The binder covers a surface of a Lactobacillus DUF2087 domain-containing protein that runs from the N-terminal helix, across a second helix and the loop that follows it, to a strand and loop near the C-terminus. The binder is a nanobody, and its residues, like the target's, are numbered sequentially along the chain. Nothing here is measured: the structures are predicted, and every effect on binding is a judgement drawn from how the modelled interface scores.

Target sequence: MGNQMMENKEIIARYLDNNGVVKTWPAKAKKRLLILQYLATKFEPTKKYSEQEVNLILMKYISDYVTRRRDLVENHLLSRTDDGRTYWLNTDASSSKN

Starting nanobody: QVQLQESGGGLVQAGGSLRLSCAASGTLSNVRATGWYRQAPGKERELVAGISSSGSTNYADSVKGRFTISRDNAKNTVYLQMNSLKPEDTAVYYCAVYVENPYGFGIIKVYWGQGTQVTVSS

In silico complex, binder last:
């Protein structure tokens, strides 16, 4: 049932310390995406955040949080307004009409 | 597989109250949040209220102090109590359940209800 989910947890655990902080930024894009997905889990689906609030959340888990914030947007895990004032967790909600 | 059914909508005079229900059928696991959205004619769908799995709530500014979201875990049902209704609250109201995908770390799937009409007359 969760074979792929089990593997992802094992992969991500290698890059985290005991407190869940990302200590190693992987070389491979697939593993980087898993790290970004992990960071996305730190956001609530129904809340909106300022850029500073996003930074404060991310800095708990990764040192290079400004770059990772941009990666989260570029990989469609976070969405933001054009002026960058408001962020929210990007879900597949906008793609479902039924 | 999750199916959501909203109920409790209808026609009400301004100043009145309605309570919307969103009942889930099927297996619910890994729920991260539930939200109520609304869409008025010619407008985009907007979040009205949300409740996280930990019980934390959030509201649109236009409804703060008038609407209350709550959850009954035993019944797999989320409620939206709407008081002091205004004509501007007229819309189709949808519930949405946010579920973390068990096969994709950190990926959120959303299940939508069919919607219930709320009409507030002056």
């Amino acid at each position: 049932m969760g074979n792929q989910m089990m593997e992802n947890k094992e992969i991500i655990a290698r890059y985290l310390d005991n407190n869940g902080v990302v200590k190693t930024w992987p070389a491979k894009a697939k593993k980087r995406l898993l790290i970004l997905q992990y960071l996305a889990t730190k956001f609530e689906p129904t809340k909106k955040y300022s850029e500073q609030e996003v930074n404060l959340i991310l800095m708990k888990y990764i040192s290079d949080y400004v770059t990772r914030r941009r990666d989260l947007v570029e990989n469609h895990l976070l969405s933001r307004t054009d002026d960058g004032r408001t962020y929210w967790l990007n879900t597949d909600a906008s793609s479902s009409k039924n | 597989q999750v199916q959501l059914q909203e109920s409790g909508g209808g026609l009400v005079q301004a100043g009145g109250s309605l309570r919307l229900s969103c009942a889930a059928s099927g297996t619910l696991s890994n729920v991260r949040a539930t939200g109520w959205y609304r869409q008025a004619p010619g407008k985009e769908r907007e979040l009205v209220a949300g409740i996280s799995s930990s019980g934390s709530t959030n509201y649109a500014d236009s409804v703060k102090g008038r609407f209350t979201i709550s959850r009954d875990n035993a019944k797999n049902t989320v409620y939206l109590q709407m008081n002091s209704l205004k004509p501007e609250d007229t819309a189709v109201y949808y519930c949405a359940v946010y579920v973390e995908n068990p096969y994709g770390f950190g990926i959120i799937k959303v299940y939508w209800g069919q919607g219930t009409q709320v009409t507030v007359s002056s």

At the outset, the nanobody's Arg32 in CDR1 and Asn58 in CDR2 hydrogen bond to the target's Thr41 to Thr46 stretch. CDR3 spreads between the target's helices and its Leu89 to Ala93 segment. Each variant is built on the best design so far, called the incumbent, and compared with it. Mutations are always in the nanobody, and the residues they contact belong to the target.

The first variant combines Arg32Asp, Pro102Asn and Gly106Arg, and it scores below the starting design. No reliable binding mode emerges. Arg32 hydrogen bonds to the backbone of Thr41 and Phe43 and rests on Pro45, a role that a short, acidic aspartate is unlikely to fill. The two CDR3 residues only graze the target, but their share of the loss cannot be separated out.

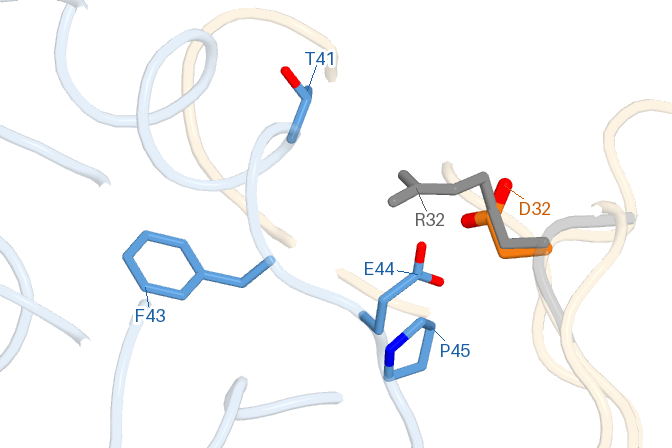
Arg32Asp, overlaid on the earlier pose beside target Thr41, Phe43, Glu44 and Pro45, with the old side chain gray, the new one orange and the target blue. Here and below, any dashes link polar atoms that lie close in one sampled model; only those that persist from model to model count as bonds in the text.

With Arg32Tyr, Phe105Trp and Val110Asp together, the modelled interaction gets weaker, and the placement of the nanobody becomes uncertain. The variant gives up the arginine, enlarges a CDR3 ring lying against Lys9, Ile12, Gln37 and Tyr38, and puts a charge where valine meets Thr91 and Ala93. Any of these could be responsible.

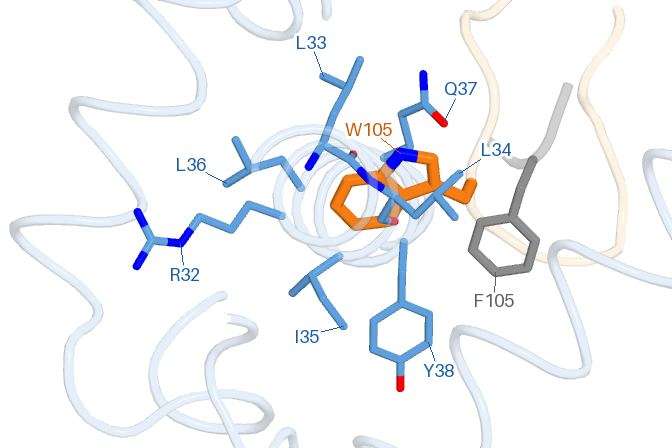
Phe105Trp, overlaid on the earlier pose, with the target's Arg32 to Tyr38 segment.

A variant carrying Tyr98His, Gly104Val and Lys109Arg, all in CDR3, scores above the incumbent. His98 keeps the tyrosine's contacts with Pro45 and Thr46, though not with Thr91, and Val104 only brushes Met5 and Gln37. Whereas Lys109 hardly reaches Asp92, Arg109 lies against it and forms a salt bridge, and the nanobody's Asn101 gains a hydrogen bond to the same aspartate. Better pairing with that acid is a plausible explanation, although no mutation is tested alone. All three are carried forward.

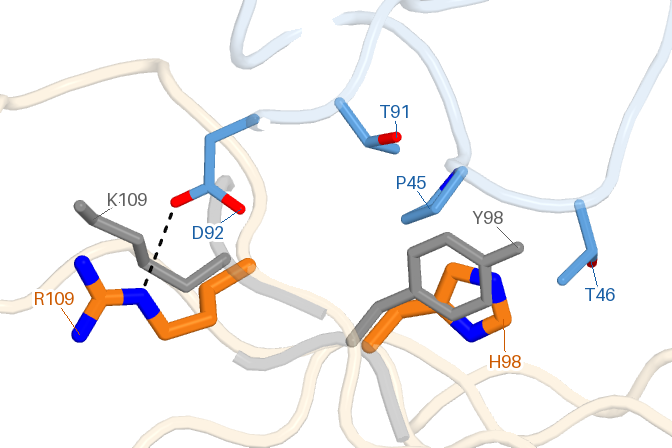
Tyr98His and Lys109Arg with target Pro45, Thr46, Thr91 and Asp92.

Arg32Gly, Thr34Gly and Pro102Ile together score far below the new incumbent, and the complex cannot be modelled with confidence. Thr34 and Pro102 have only glancing contacts, with Thr46 and Met5 respectively, whereas glycine at 32 removes a side chain that hydrogen bonds to the target. Two new glycines may also loosen CDR1.

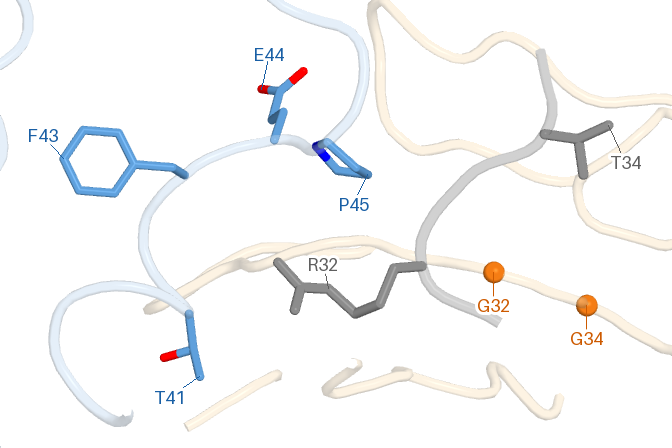
Arg32Gly and Thr34Gly with target Thr41, Phe43, Glu44 and Pro45.

Asn58Leu, on its own, makes the modelled interaction much weaker and leaves no dependable pose. The CDR2 asparagine hydrogen bonds to both the backbone and the side chain of Thr46 and leans on Lys47. Leucine is similar in size but has no polar atoms in its side chain, which suggests that filling this space is not enough.

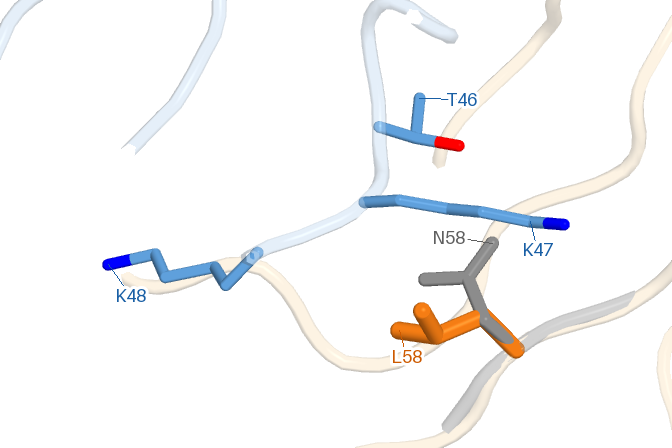
Asn58Leu, overlaid on the earlier pose, with target Thr46, Lys47 and Lys48.

Asn101Arg in CDR3 scores below the incumbent. The asparagine's hydrogen bond to Asp92 disappears, and the arginine finds no lasting partner, while contacts elsewhere are reshuffled. An opposite charge near an acid apparently brings no benefit unless the side chain can settle against it.

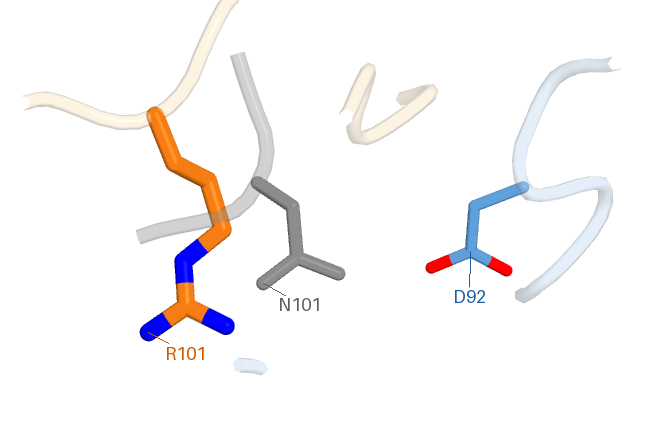
Asn101Arg with target Asp92.

With Asn58Asp the variant falls far below the incumbent, and its position on the target is unresolved. Aspartate keeps the shape of asparagine and might seem suited to the neighbouring Lys47, but it cannot donate a hydrogen bond. Taken with the leucine result, this implies that Thr46 calls for the amide, probably as a donor to its backbone.

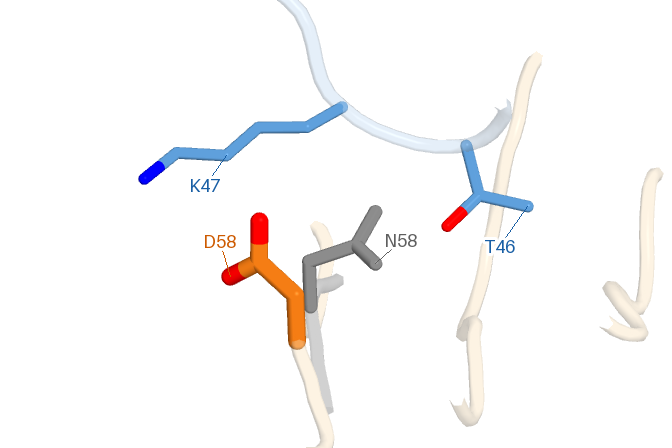
Asn58Asp with target Thr46 and Lys47.

The modelled interaction gets much weaker with Phe105Arg, again without a trustworthy pose. In the incumbent, the ring sits among Met5, Lys9, Ile12, Gln37, Tyr38 and Thr41, where the two helices meet. A positive charge is probably a poor match for this partly hydrophobic patch, which already holds a lysine.

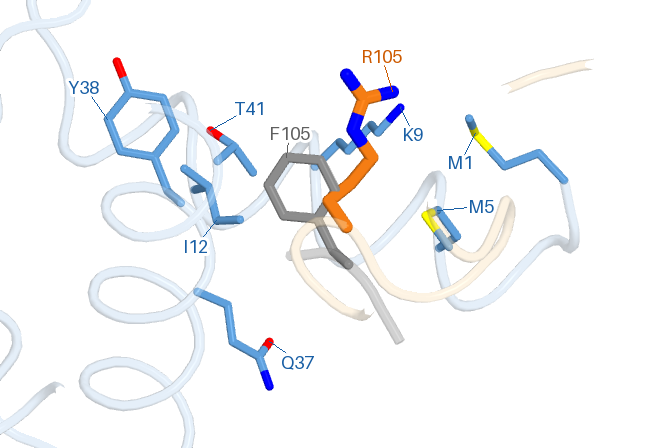
Phe105Arg, overlaid on the earlier pose, with target Met5, Lys9, Ile12, Gln37, Tyr38 and Thr41.

Ser56Thr, Asn58Tyr and Gly106Glu, made together, score far below the incumbent and yield no convincing complex. Ser56 in CDR2 hydrogen bonds to Lys47, and Gly106 skims Gln37, Ala40, Thr41 and Leu77. Losing the Asn58 amide could suffice, given the single mutations there, so little can be concluded about the other two positions.

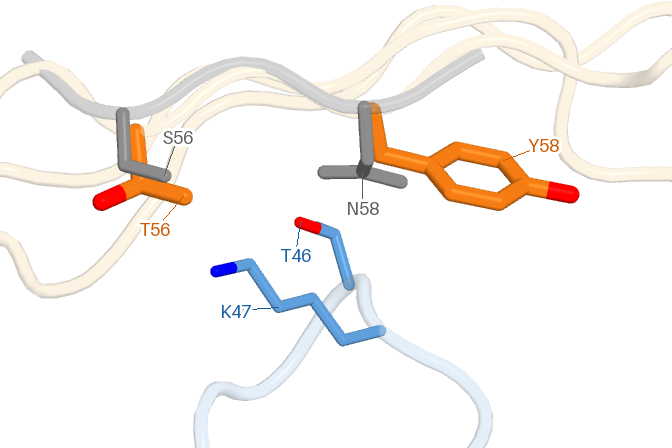
Asn58Tyr and Ser56Thr, overlaid on the earlier pose, with target Thr46 and Lys47.

Gly106Pro strengthens the modelled interaction. The pose shifts, and the proline lies against Thr91 and Asp92, away from the helix that the glycine skimmed. The nanobody's Arg32 gains a salt bridge with Glu44, and its Glu100 comes to rest on Thr41. In exchange, Asn101 loses its bond to Asp92, and Phe105 leaves Met5 and Lys9 for His76 and Leu77. Proline restricts the backbone and may hold CDR3 in a better-fitting shape. This variant becomes the incumbent.

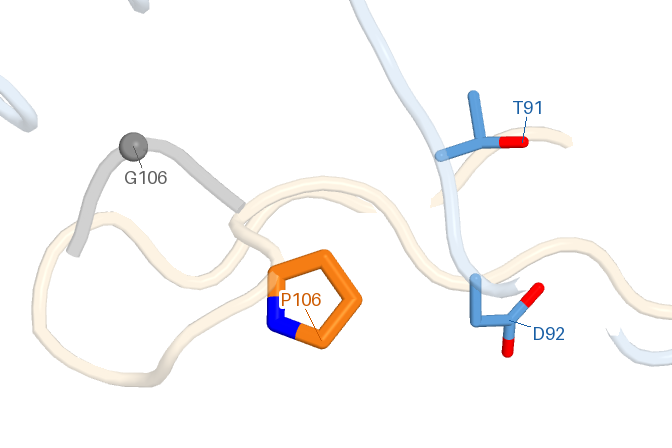
Gly106Pro, with the old binder overlaid on the new pose, beside target Thr91 and Asp92.

Combining Ala33Thr, Pro106Arg and Val110Ser puts the variant far below the incumbent, with no well-defined pose. Ala33 in CDR1 sits against Pro45, Pro106 against Thr91 and Asp92, and Val110 against Thr91. Each of these compact nonpolar side chains gives way to a polar one, and the proline's restraint is lost too, so the cause cannot be narrowed down.

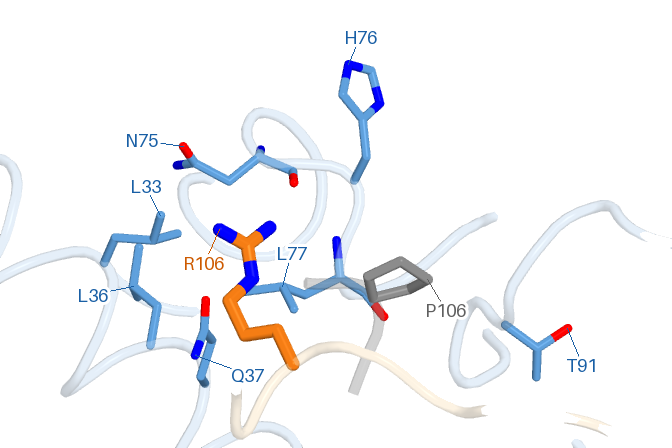
Pro106Arg, overlaid on the earlier pose, with target Leu33, Gln37, His76, Leu77 and Thr91.

Arg32Asn, Glu100Tyr and Ile107Val jointly weaken the modelled interaction a great deal, and the docking is no longer reliable. Asparagine lacks the reach and charge with which Arg32 engages the target backbone and Glu44. Tyrosine adds bulk beside Thr41, and valine trims a side chain lying on Gln37, Ala40 and Thr41. All three changes converge on the end of one helix, and any may contribute.

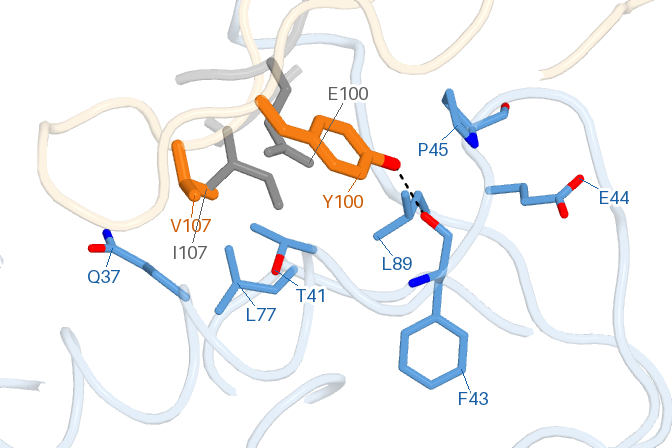
Glu100Tyr and Ile107Val with target Gln37, Thr41, Phe43, Glu44 and Pro45.

The Tyr103Leu variant scores below the incumbent. Tyrosine at this CDR3 position lies along Met5, Asn8, Lys9 and Ile12 of the N-terminal helix, whereas leucine meets only Gln4 and Met5. The backbone of the nanobody's Pro102 also loses a hydrogen bond to Gln37. A broad, flat ring seems to cover this helix better than a branched chain.

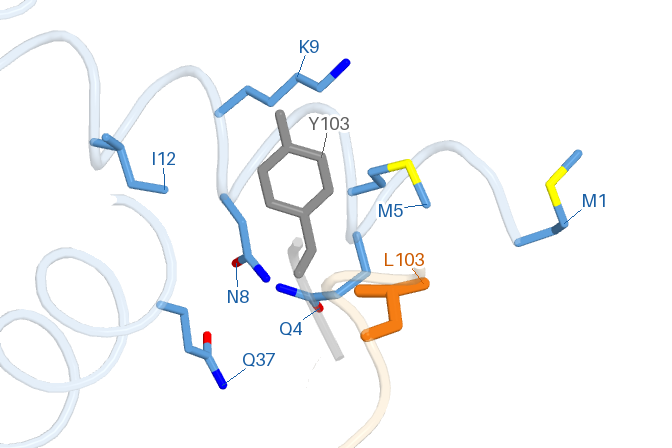
Tyr103Leu with target Gln4, Met5, Asn8, Lys9 and Ile12.

When Val110Asp is made alone, the modelled interaction gets much weaker. Valine rests on Thr91 while its backbone hydrogen bonds to Asp92. Aspartate gains a hydrogen bond to Thr91 and still touches Asp92, but the backbone bond is lost, as is that between Pro102 and Gln37. Repulsion between the two aspartates likely outweighs the new bond.

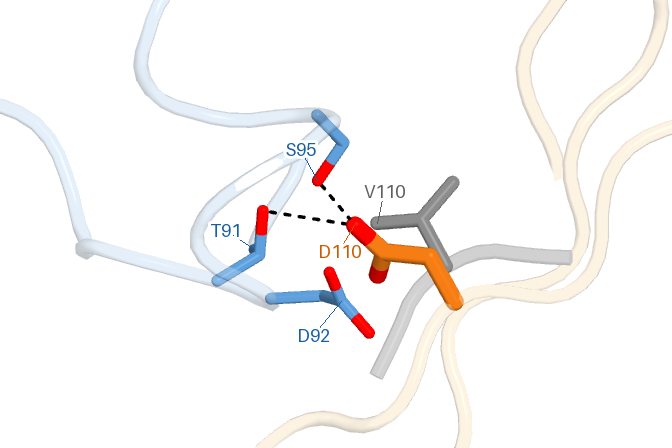
Val110Asp with target Thr91, Asp92 and Ser95.

Phe105Trp, now by itself, scores far below the incumbent. Phenylalanine sits against His76 and Leu77, but tryptophan makes only marginal contact with them and with Gln37. Losses spread across the interface, including the nanobody's Arg32 salt bridge to Glu44 and its Pro102 bond to Gln37. The larger ring may not fit, unsettling the rest of the binder.

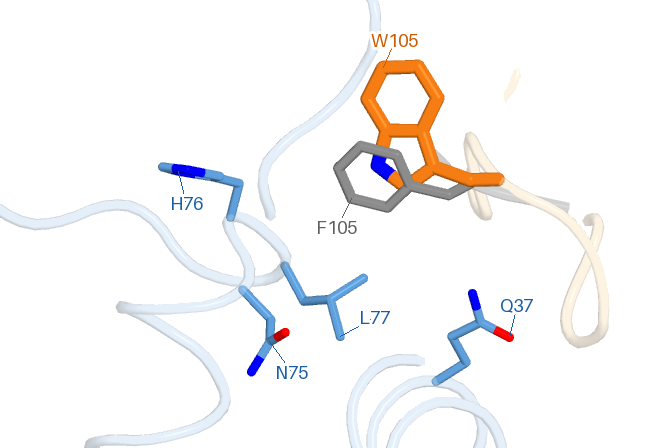
Phe105Trp with target Gln37, Asn75, His76 and Leu77.

With Phe105Leu, the modelled interaction gets stronger. Leucine trades the contacts with His76 and Leu77 for Leu33 and Gln37 on the second helix, with no changes noted elsewhere. Alongside the arginine and tryptophan results, this points to a preference for a nonpolar side chain of moderate size. Leu105 is carried into the incumbent.

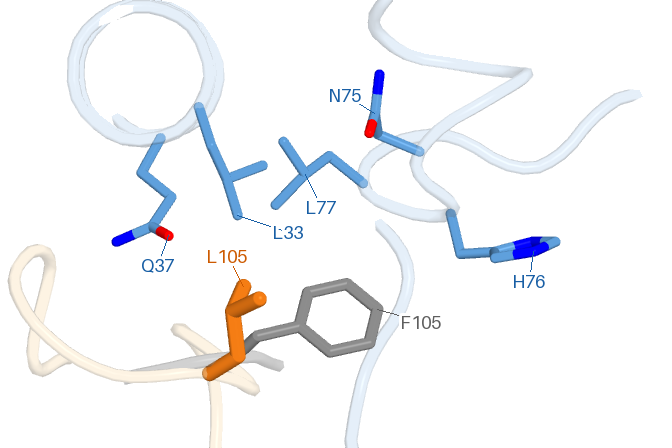
Phe105Leu with target Leu33, Gln37, His76 and Leu77.

A variant with Ala33Lys, Ser56Thr and Pro102Lys scores far below this incumbent and has no credible pose. Long, charged side chains replace the alanine against Pro45 and the proline that rests on Thr41 and bonds through its backbone to Gln37. Threonine keeps a hydroxyl for Lys47 but adds a branch. Crowding or altered loop shape could be at work, though the effects are confounded.

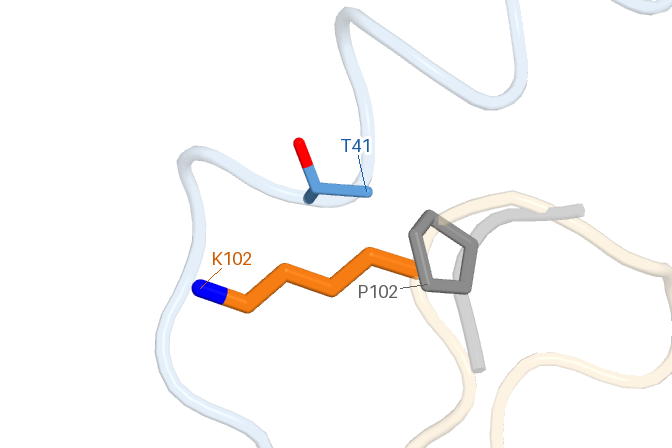
Pro102Lys with target Thr41.

Val99Ile leaves the modelled interaction essentially unchanged. Neither residue makes sustained contact with the target from this CDR3 position, so the extra carbon presumably has nothing to engage. The incumbent keeps its valine.

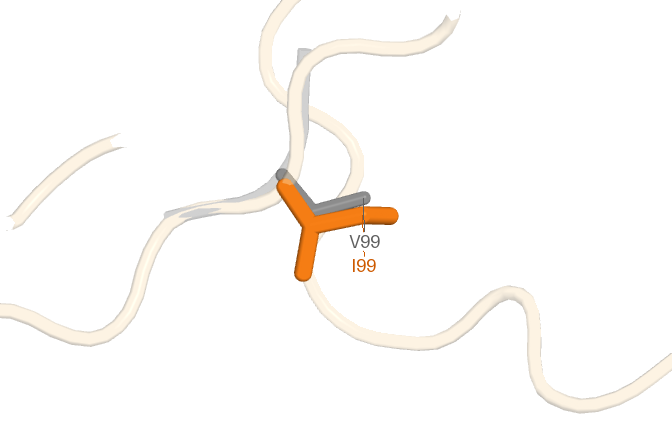
Val99Ile, with no target residue near enough to be drawn.

Tyr103Phe scores about level with the incumbent. Phenylalanine preserves the contacts with Met5, Asn8, Lys9 and Ile12. The residue's backbone bond to Asn8 and the contact of Pro102 with Thr41 lapse, while the nanobody's Val104 gains a backbone bond to Gln37. Compared with leucine, this suggests that the ring matters more than the hydroxyl. Tyr103 stays.

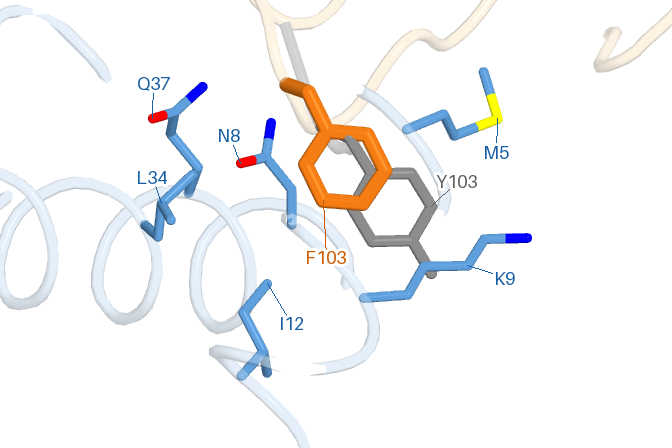
Tyr103Phe with target Met5, Asn8, Lys9, Ile12 and Gln37.

The best design overall carries Tyr98His, Gly104Val, Phe105Leu, Gly106Pro and Lys109Arg, all in CDR3. It scores far above the starting nanobody, and its interface is predicted with confidence.

Final nanobody: QVQLQESGGGLVQAGGSLRLSCAASGTLSNVRATGWYRQAPGKERELVAGISSSGSTNYADSVKGRFTISRDNAKNTVYLQMNSLKPEDTAVYYCAVHVENPYVLPIIRVYWGQGTQVTVSS

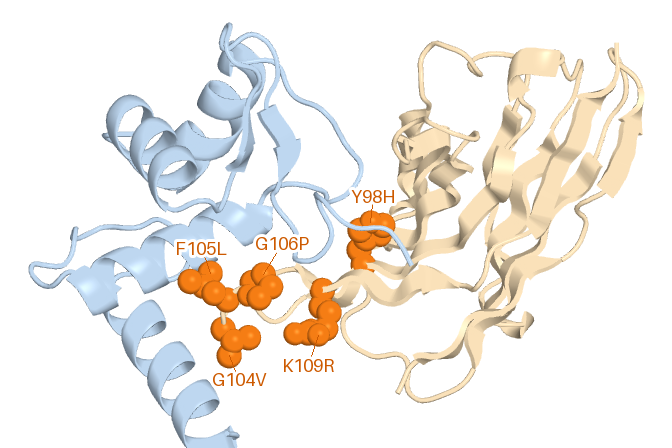
The final complex, with the target pale blue, the binder pale orange and the side chains that differ from the start as orange spheres.

On the target's Thr41 to Lys47 stretch, the predictions favor precise polar contacts. The clearest requirement is the binder's Asn58, whose amide pairs with Thr46 and is not replaceable by leucine or aspartate. Arg32, reaching the backbone and Glu44, also appears worth keeping, although it is only ever changed in combination. At the target's Thr91 and Asp92, the favored arrangement has proline at binder position 106, nonpolar valine at 110 and a salt-bridging arginine at 109, the last supported only as part of a triple mutation.

Along the helices, the predictions favor an aromatic ring at binder position 103, facing Met5 to Ile12, and a medium-sized hydrophobic residue such as leucine at 105, facing Leu33 and Gln37. They disfavor tryptophan or arginine at 105, an acid at 110 beside the target's Asp92, and an arginine at 101 that finds no partner.